The target was a DUF3906 family protein from Bacillaceae, with this sequence: MYYVYFETEPRLLHEGTKYNVEVPTRELQDQIANELEKYGEVFNVQKLDAPVDQFPVLTKETYKRNI

The starting antibody Fv, with its heavy chain (HC) and light chain (LC) each numbered sequentially, was: VH: QVQLVQSGAEVKKPGSSVKVSCKASGGTLGNNPVSWVRQAPGQGLEWMGWIIPKSGTTNYAQKFQGRVIITADESSNTAYMELNSLKSEDTAVYYCAKGEDHEFFGVPIPNFGEFAIWGQGTMVTVSS VL: DIVLTQTPLSLPVSLGDQASISCRSSQSLQRENSKARLHWYLQKPGQSPKLLIYKVDFRESGVPDRFSGSGSGTDFTLKISRVEAEDLGVYFCSQLSDDYPVTFGAGTKLELK

Predicted starting complex, target first:
Amino acid sequence: MYYVYFETEPRLLHEGTKYNVEVPTRELQDQIANELEKYGEVFNVQKLDAPVDQFPVLTKETYKRNI
Amino acid sequence: QVQLVQSGAEVKKPGSSVKVSCKASGGTLGNNPVSWVRQAPGQGLEWMGWIIPKSGTTNYAQKFQGRVIITADESSNTAYMELNSLKSEDTAVYYCAKGEDHEFFGVPIPNFGEFAIWGQGTMVTVSS
Amino acid sequence: DIVLTQTPLSLPVSLGDQASISCRSSQSLQRENSKARLHWYLQKPGQSPKLLIYKVDFRESGVPDRFSGSGSGTDFTLKISRVEAEDLGVYFCSQLSDDYPVTFGAGTKLELK
């Protein structure tokens, strides 16, 4: 499994949020990372081989429902 | 696509107040701030403040602190800007503006300063 | 508040010319691990501003590729490779560095010679 880590901006008084996206292929990892880079308040996008373990892992199931 | 539709032009006397509405159609106000930006005749753009519709949190430019009140009503998909103690130099077109609302894997993506969506503007004239 | 200084304030052109508009910030807009929150708008007479370029160099949907943005730190540029009649109007840069307030440059009027 491959991972994309990203952070969102915390200025909305809600907690700054940090996430891992779990994907099955390097092609999807590249695609997801590239898509995230387009958003204004998303930063620290990283392609990883393991999740950052204290933060939520968004899965294929979540990805399909939101796309 | 979300569109922002503003209330009509107003003529006001000095010392009075104005309240301009900004209604979202084709969608909701969303998660990102709704900003108010004004433009005096022949002048540039001036950010007044914003509201985050979901939380009701507001931030105002220092120049307008104490005179501006920005609110939102999610049930009517409408944001409001009220400017008090009007002066002739408050004569301007008042715009509401916001960034697009994007979600990624169910996570709302913040988009605060990229105003992709603007209302049509509301002319407020302050004269005696 | 961060001041954005645009130059020139007026830019006379002929159709087909290349145009270049500068936006300078009073403080660095450089961000660690992301693009500066520096954006460009076009306002035509009697219309609301229209977003052209966001985060320095990303084109908004529907914006022609003759528009490009560049820059870093305190210095940013909008270029139009071949000016068309529909490009005439006033261009504004804006910023949102770390927090509010949002600020705008005073504008650059792109007009025919």

Every structure and every effect on binding described here was predicted by computation, not measured.

The first step was HC F112Y, in CDR-H3, where the phenylalanine lay against target R11 and L12. The edit was predicted to be neutral, so the starting Fv remained the working design. The tyrosine touched target E9, L12 and E41, but its added hydroxyl apparently brought no net advantage.

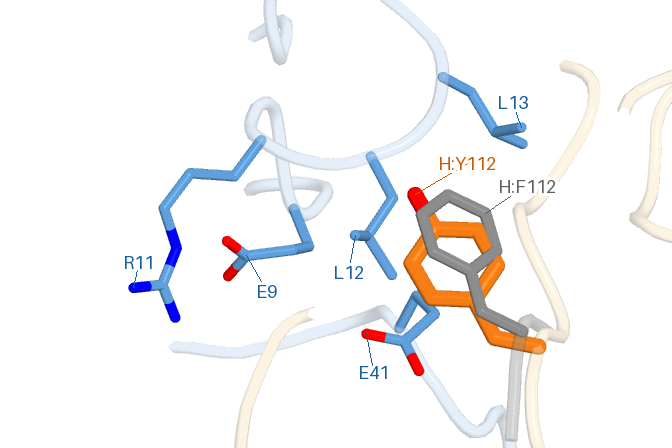
HC F112Y, with the old side chain in gray, the new one in orange, and target E9, R11, L12, L13 and E41 in blue. These views use one predicted model apiece and draw its polar contacts as dashes; the text follows the consensus of the predictions, so the two can differ.

Step 2, HC F112K, replaced the same ring with a flexible, positively charged side chain. The variant came out behind in the prediction and was dropped. It could not be placed reliably on the target, so repulsion from target R11 was only a possible explanation.

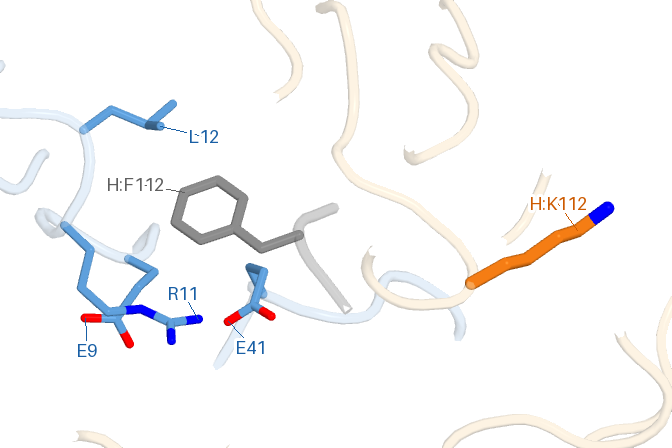
HC F112K overlaid on the earlier pose, beside target E9, R11, L12 and E41.

Step 3, HC F105G, removed a CDR-H3 ring that contacted target V21, I32, L58, T59, T62 and Y63. The variant was predicted to bind far more tightly and became the working design. Glycine kept the backbone hydrogen bond to target N66, and HC E103 gained a hydrogen bond to that residue. HC F104 left target E35 and reached V21 and Y63, suggesting that a less crowded, more flexible loop let this neighboring ring settle into the hydrophobic patch.

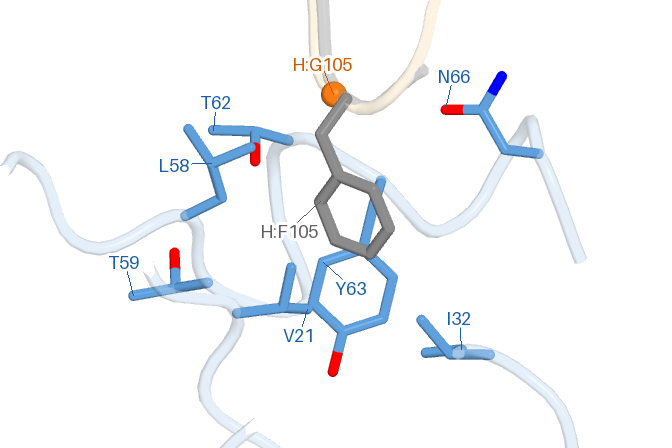
HC F105G with target V21, I32, L58, T59, T62, Y63 and N66.

In step 4, LC Y54F took the hydroxyl from a framework tyrosine that hydrogen-bonded to the backbone of target K38. The variant underperformed in silico and was set aside. Phenylalanine rested against target K38 and Y39, but the binder shifted, gaining a salt bridge from HC E100 to target R65 and losing the bonds from HC E103 to target N66. The hydroxyl probably helped to fix the binder's orientation.

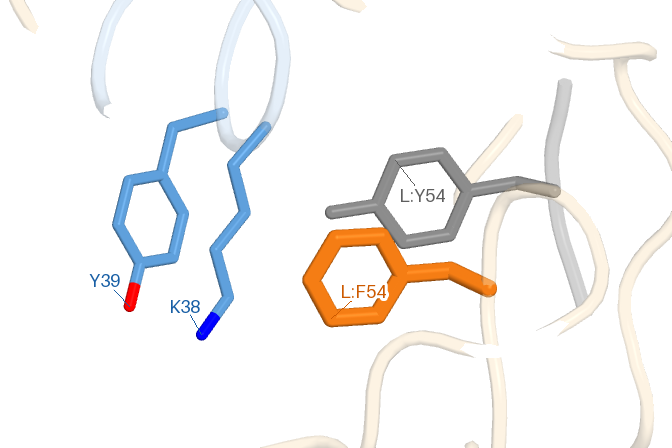
LC Y54F beside target K38 and Y39.

Step 5 was HC P110H. This CDR-H3 proline touched target L12 and E41 and shared a backbone-to-backbone hydrogen bond with the latter. Predicted binding was weaker, and the proline stayed. Histidine reached target L12 and H14 but lost the bond to E41, which the new contact seemingly could not replace.

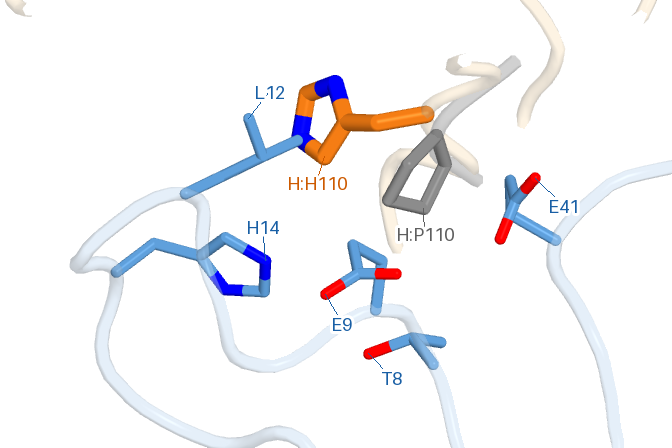
HC P110H among target T8, E9, L12, H14 and E41.

Step 6, HC F112L, changed a ring that by then contacted target E9, R11, L12 and E41. The edit was predicted to be beneficial and joined HC F105G in the working design. Leucine lay against target E9 and E41. Taken with the tyrosine and lysine results, this suggested that a smaller nonpolar side chain fitted best and that an aromatic ring was unnecessary.

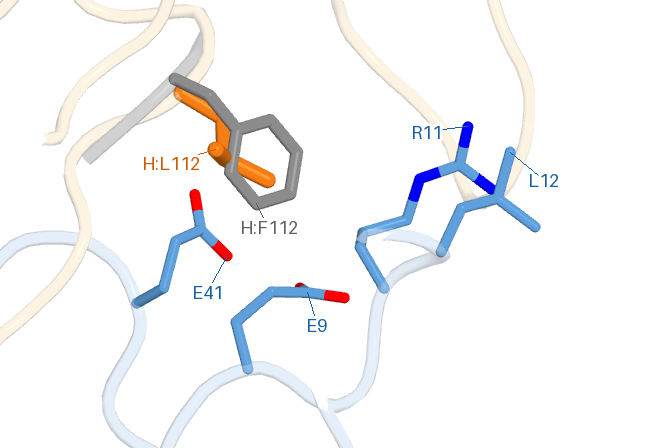
HC F112L with target E9, R11, L12 and E41.

Step 7, HC I109N, put an amide where a CDR-H3 isoleucine nestled against target Y39 and V42. The variant came out far behind in the prediction and was discarded. Its placement was uncertain, but a polar group would plausibly pay for shedding water at this nonpolar surface.

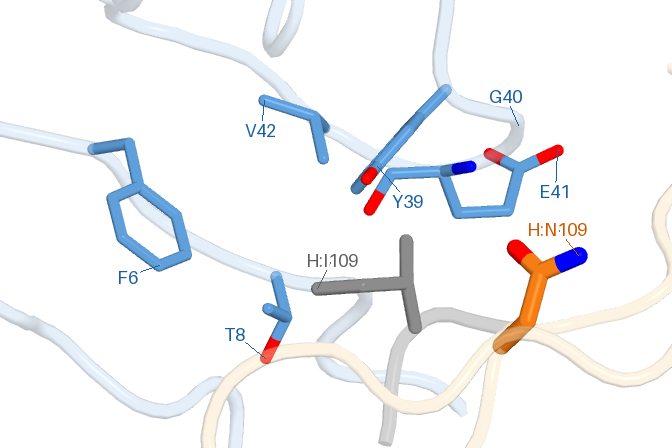
HC I109N overlaid on the earlier pose, near target F6, Y39 and V42.

In step 8, HC V107E introduced a charge at a CDR-H3 valine touching target Y19 and L58. It was predicted to be strongly deleterious and was not kept. Glutamate retained both contacts and hydrogen-bonded to target Y19, but bonds from HC E103 to target N66 and from HC N111 to the target G40 backbone disappeared. Those losses and the cost of partly burying a charge probably outweighed the new bond.

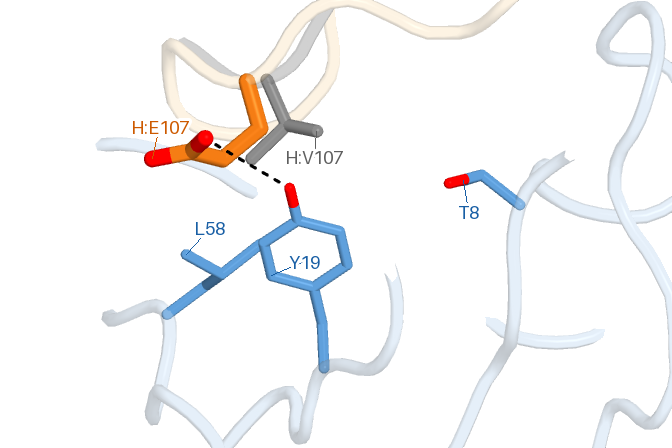
HC V107E beside target T8, Y19 and L58.

Step 9, LC R31S, shortened a CDR-L1 arginine that only grazed target E9 and E41. The variant was predicted to bind more weakly, so arginine was retained. Serine made no lasting contact, and HC E103 lost a hydrogen bond to target N66. The positive charge may have attracted the target glutamates even without close contact.

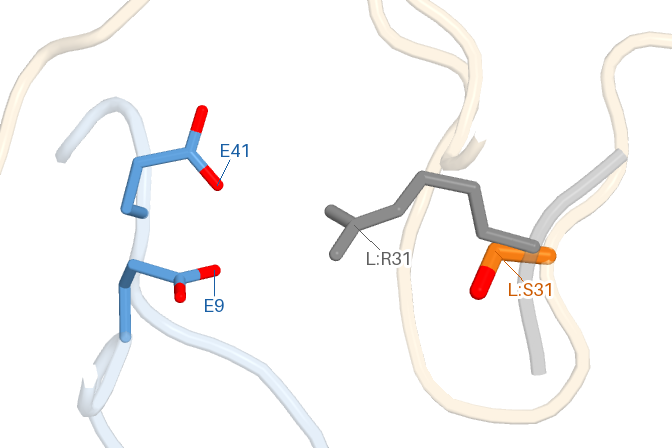
LC R31S near target E9 and E41.

Step 10, HC I109M, exchanged the isoleucine at target Y39 and V42 for an unbranched hydrophobic residue. It underperformed by a wide margin in silico and was rejected. No dependable model of the complex emerged, although the result implied that hydrophobicity alone was insufficient here.

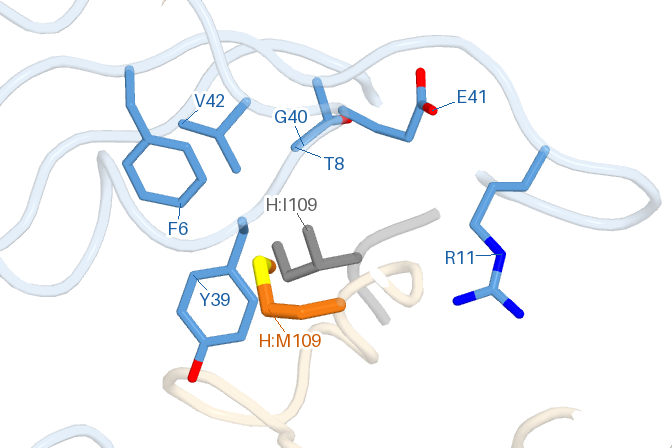
HC I109M with target F6, T8, Y39 and V42.

Step 11 applied LC Y54F to the working design that now carried HC F112L, again removing the hydroxyl bonded to the target K38 backbone. Predicted binding was much weaker, and tyrosine stayed. As before, the ring touched target K38 and Y39, while HC E103 lost target N66 and HC F104 lost target Y39. New bonds elsewhere in CDR-H3 did not compensate, supporting an anchoring role for the hydroxyl.

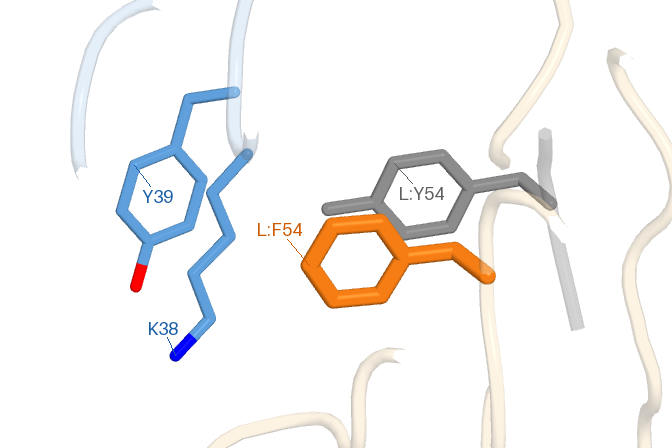
LC Y54F with target K38 and Y39.

Step 12, HC I109W, placed a bulky indole at the position contacting target Y39 and V42. The edit was predicted to be highly deleterious and was dropped. Again the binding geometry was unresolved. With asparagine, methionine and tryptophan all disfavored, the site appeared to need isoleucine's compact, branched shape as well as its nonpolar character.

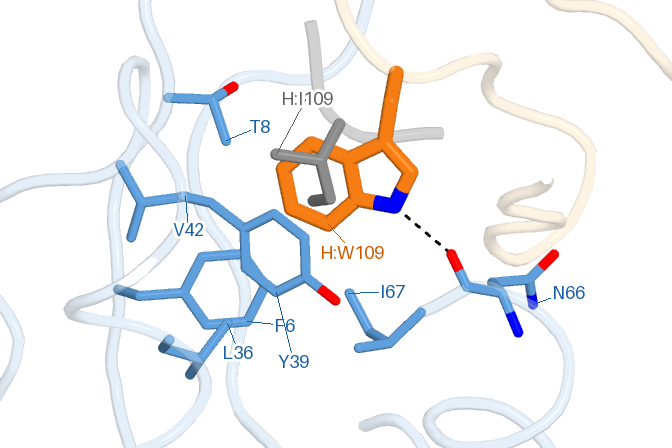
HC I109W among target F6, L36, Y39, V42 and N66.

In step 13, HC P110G replaced the proline, then touching target E9 and E41 and paired with the latter's backbone. The variant fell far behind in the prediction and was not adopted. Glycine formed a backbone hydrogen bond to target R11 instead, and contacts changed along the loop. Since histidine also lost the pairing, proline's rigidity likely held the backbone in position for it.

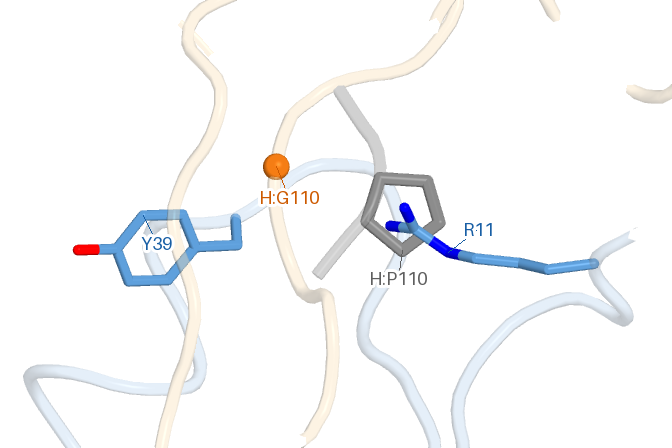
HC P110G with target R11 and Y39, the old binder overlaid on the new pose.

Step 14, LC S34Y, enlarged a CDR-L1 serine that sat against target F43. The variant was predicted to bind far more weakly and was set aside. Tyrosine touched target E9, P10 and F43, but the binder moved, separating HC E103 from target N66 and HC F104 from target V21. Accommodating the ring seemed to disturb the grip of CDR-H3.

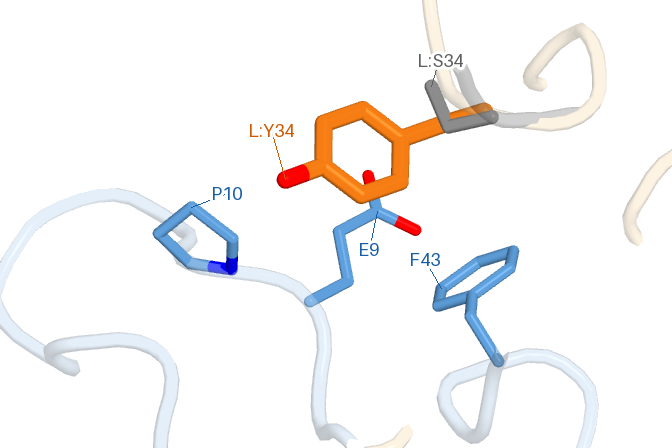
LC S34Y with target E9, P10 and F43, the old binder overlaid on the new pose.

Step 15, HC E114R, reversed the charge of a CDR-H3 residue that only brushed target G40. It greatly underperformed in silico, and glutamate was kept. The variant had no trustworthy placement, and the faint original contact did not explain so large an effect.

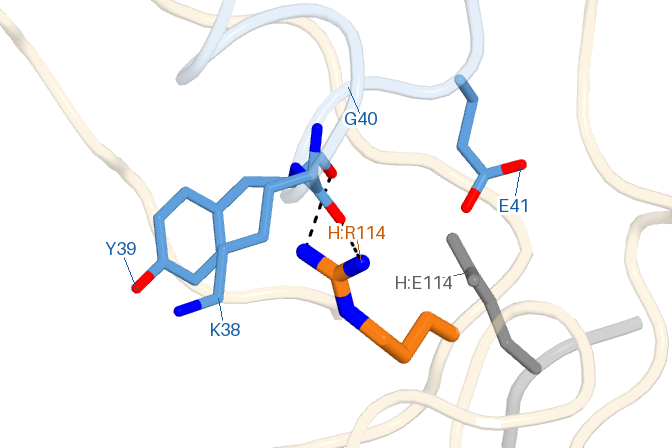
HC E114R near target K38, Y39, G40 and E41.

Step 16 was HC E103L, at a CDR-H3 glutamate that hydrogen-bonded to target N66 through both backbone and side chain. The prediction put it far behind, leaving the working design unchanged. Leucine made only glancing contact with target N66. Nonpolar contacts gained elsewhere in the loop apparently could not make up for the lost polar ones.

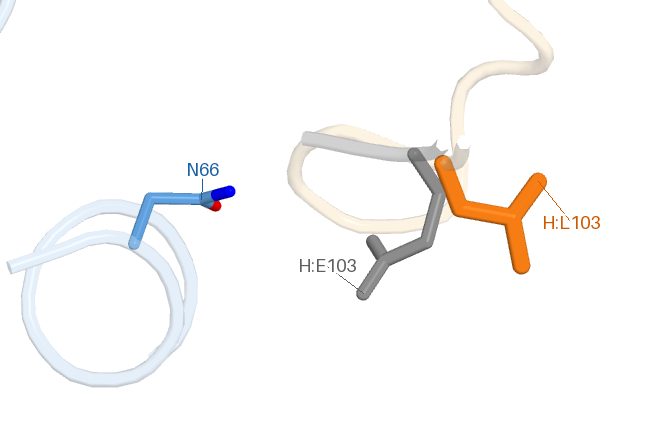
HC E103L beside target N66.

Step 17, HC H102Q, altered a CDR-H3 histidine that no longer had any persistent target contact. The variant came out ahead in the prediction and became the working design. Glutamine lay against target Y39 and hydrogen-bonded to the target G40 backbone, while LC R37 gained contact with target F43. The flexible amide probably reached a partner that the histidine ring could not.

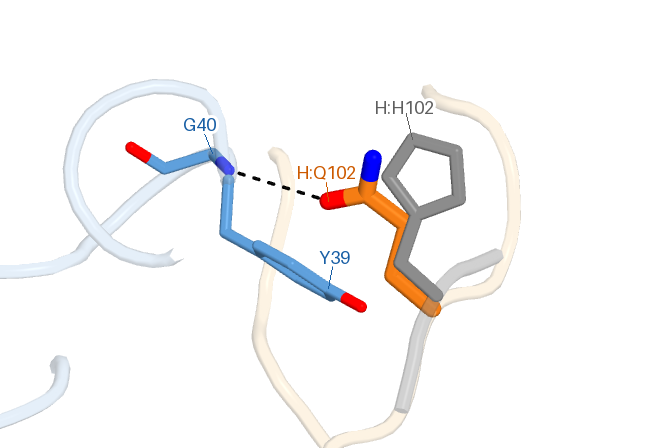
HC H102Q with target Y39 and G40.

Step 18, HC G105F, restored the original ring where glycine made only a backbone hydrogen bond to target N66. The edit was predicted to be deleterious, so glycine stayed. Phenylalanine kept that bond and touched target V21, I32, L58, T62, Y63 and N66. However, HC F104 lost target V21 and Y63, and HC E103 lost its backbone bond to target N66. This mirrored step 3 and suggested that the adjacent rings competed for one patch.

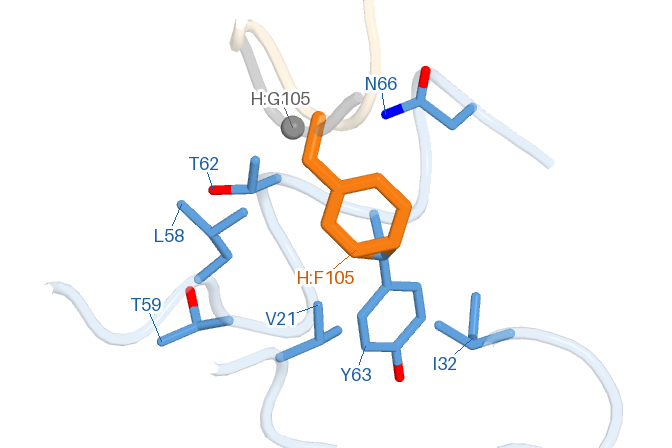
HC G105F with target V21, I32, L58, T59, T62, Y63 and N66.

The best design overall carried HC H102Q, HC F105G and HC F112L. Its interface was modelled with confidence, and it was predicted to bind far more tightly than the starting Fv. Its sequence was: VH: QVQLVQSGAEVKKPGSSVKVSCKASGGTLGNNPVSWVRQAPGQGLEWMGWIIPKSGTTNYAQKFQGRVIITADESSNTAYMELNSLKSEDTAVYYCAKGEDQEFGGVPIPNLGEFAIWGQGTMVTVSS VL: DIVLTQTPLSLPVSLGDQASISCRSSQSLQRENSKARLHWYLQKPGQSPKLLIYKVDFRESGVPDRFSGSGSGTDFTLKISRVEAEDLGVYFCSQLSDDYPVTFGAGTKLELK

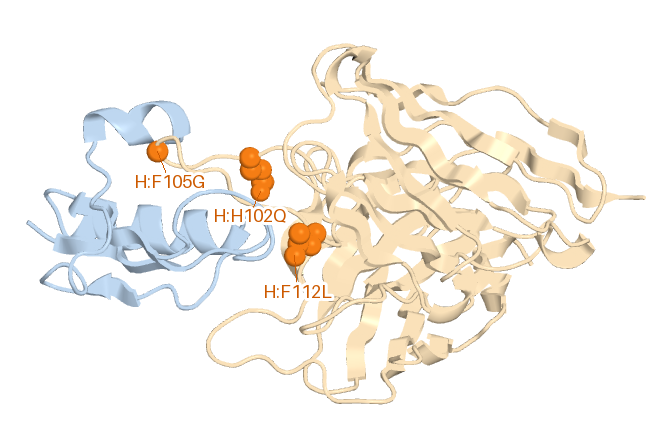
The whole final complex, with the target in pale blue, the binder in pale orange and the side chains that differ from the start as orange spheres.

For this target, the predictions favored an interface carried mainly by CDR-H3. An aromatic ring at HC 104 covered the hydrophobic patch around target V21, I32, L36 and Y63, with glycine at HC 105 apparently giving it room. Compact nonpolar side chains suited HC 107, 109 and 112, where valine, isoleucine and leucine, respectively, fared best. Glutamate was preferred at HC 103, beside target N66, and for unclear reasons at HC 114.

The predictions also favored hydrogen bonds to the target backbone from K38 to E41, supplied by the LC Y54 hydroxyl, the HC Q102 amide and the HC P110 backbone. In CDR-L1, they preferred a positive charge at LC 31 and a small residue at LC 34. They argued against putting charged or polar groups at nonpolar contacts, reshaping HC I109, replacing HC P110, and adding bulk that gained local contacts at the expense of those elsewhere.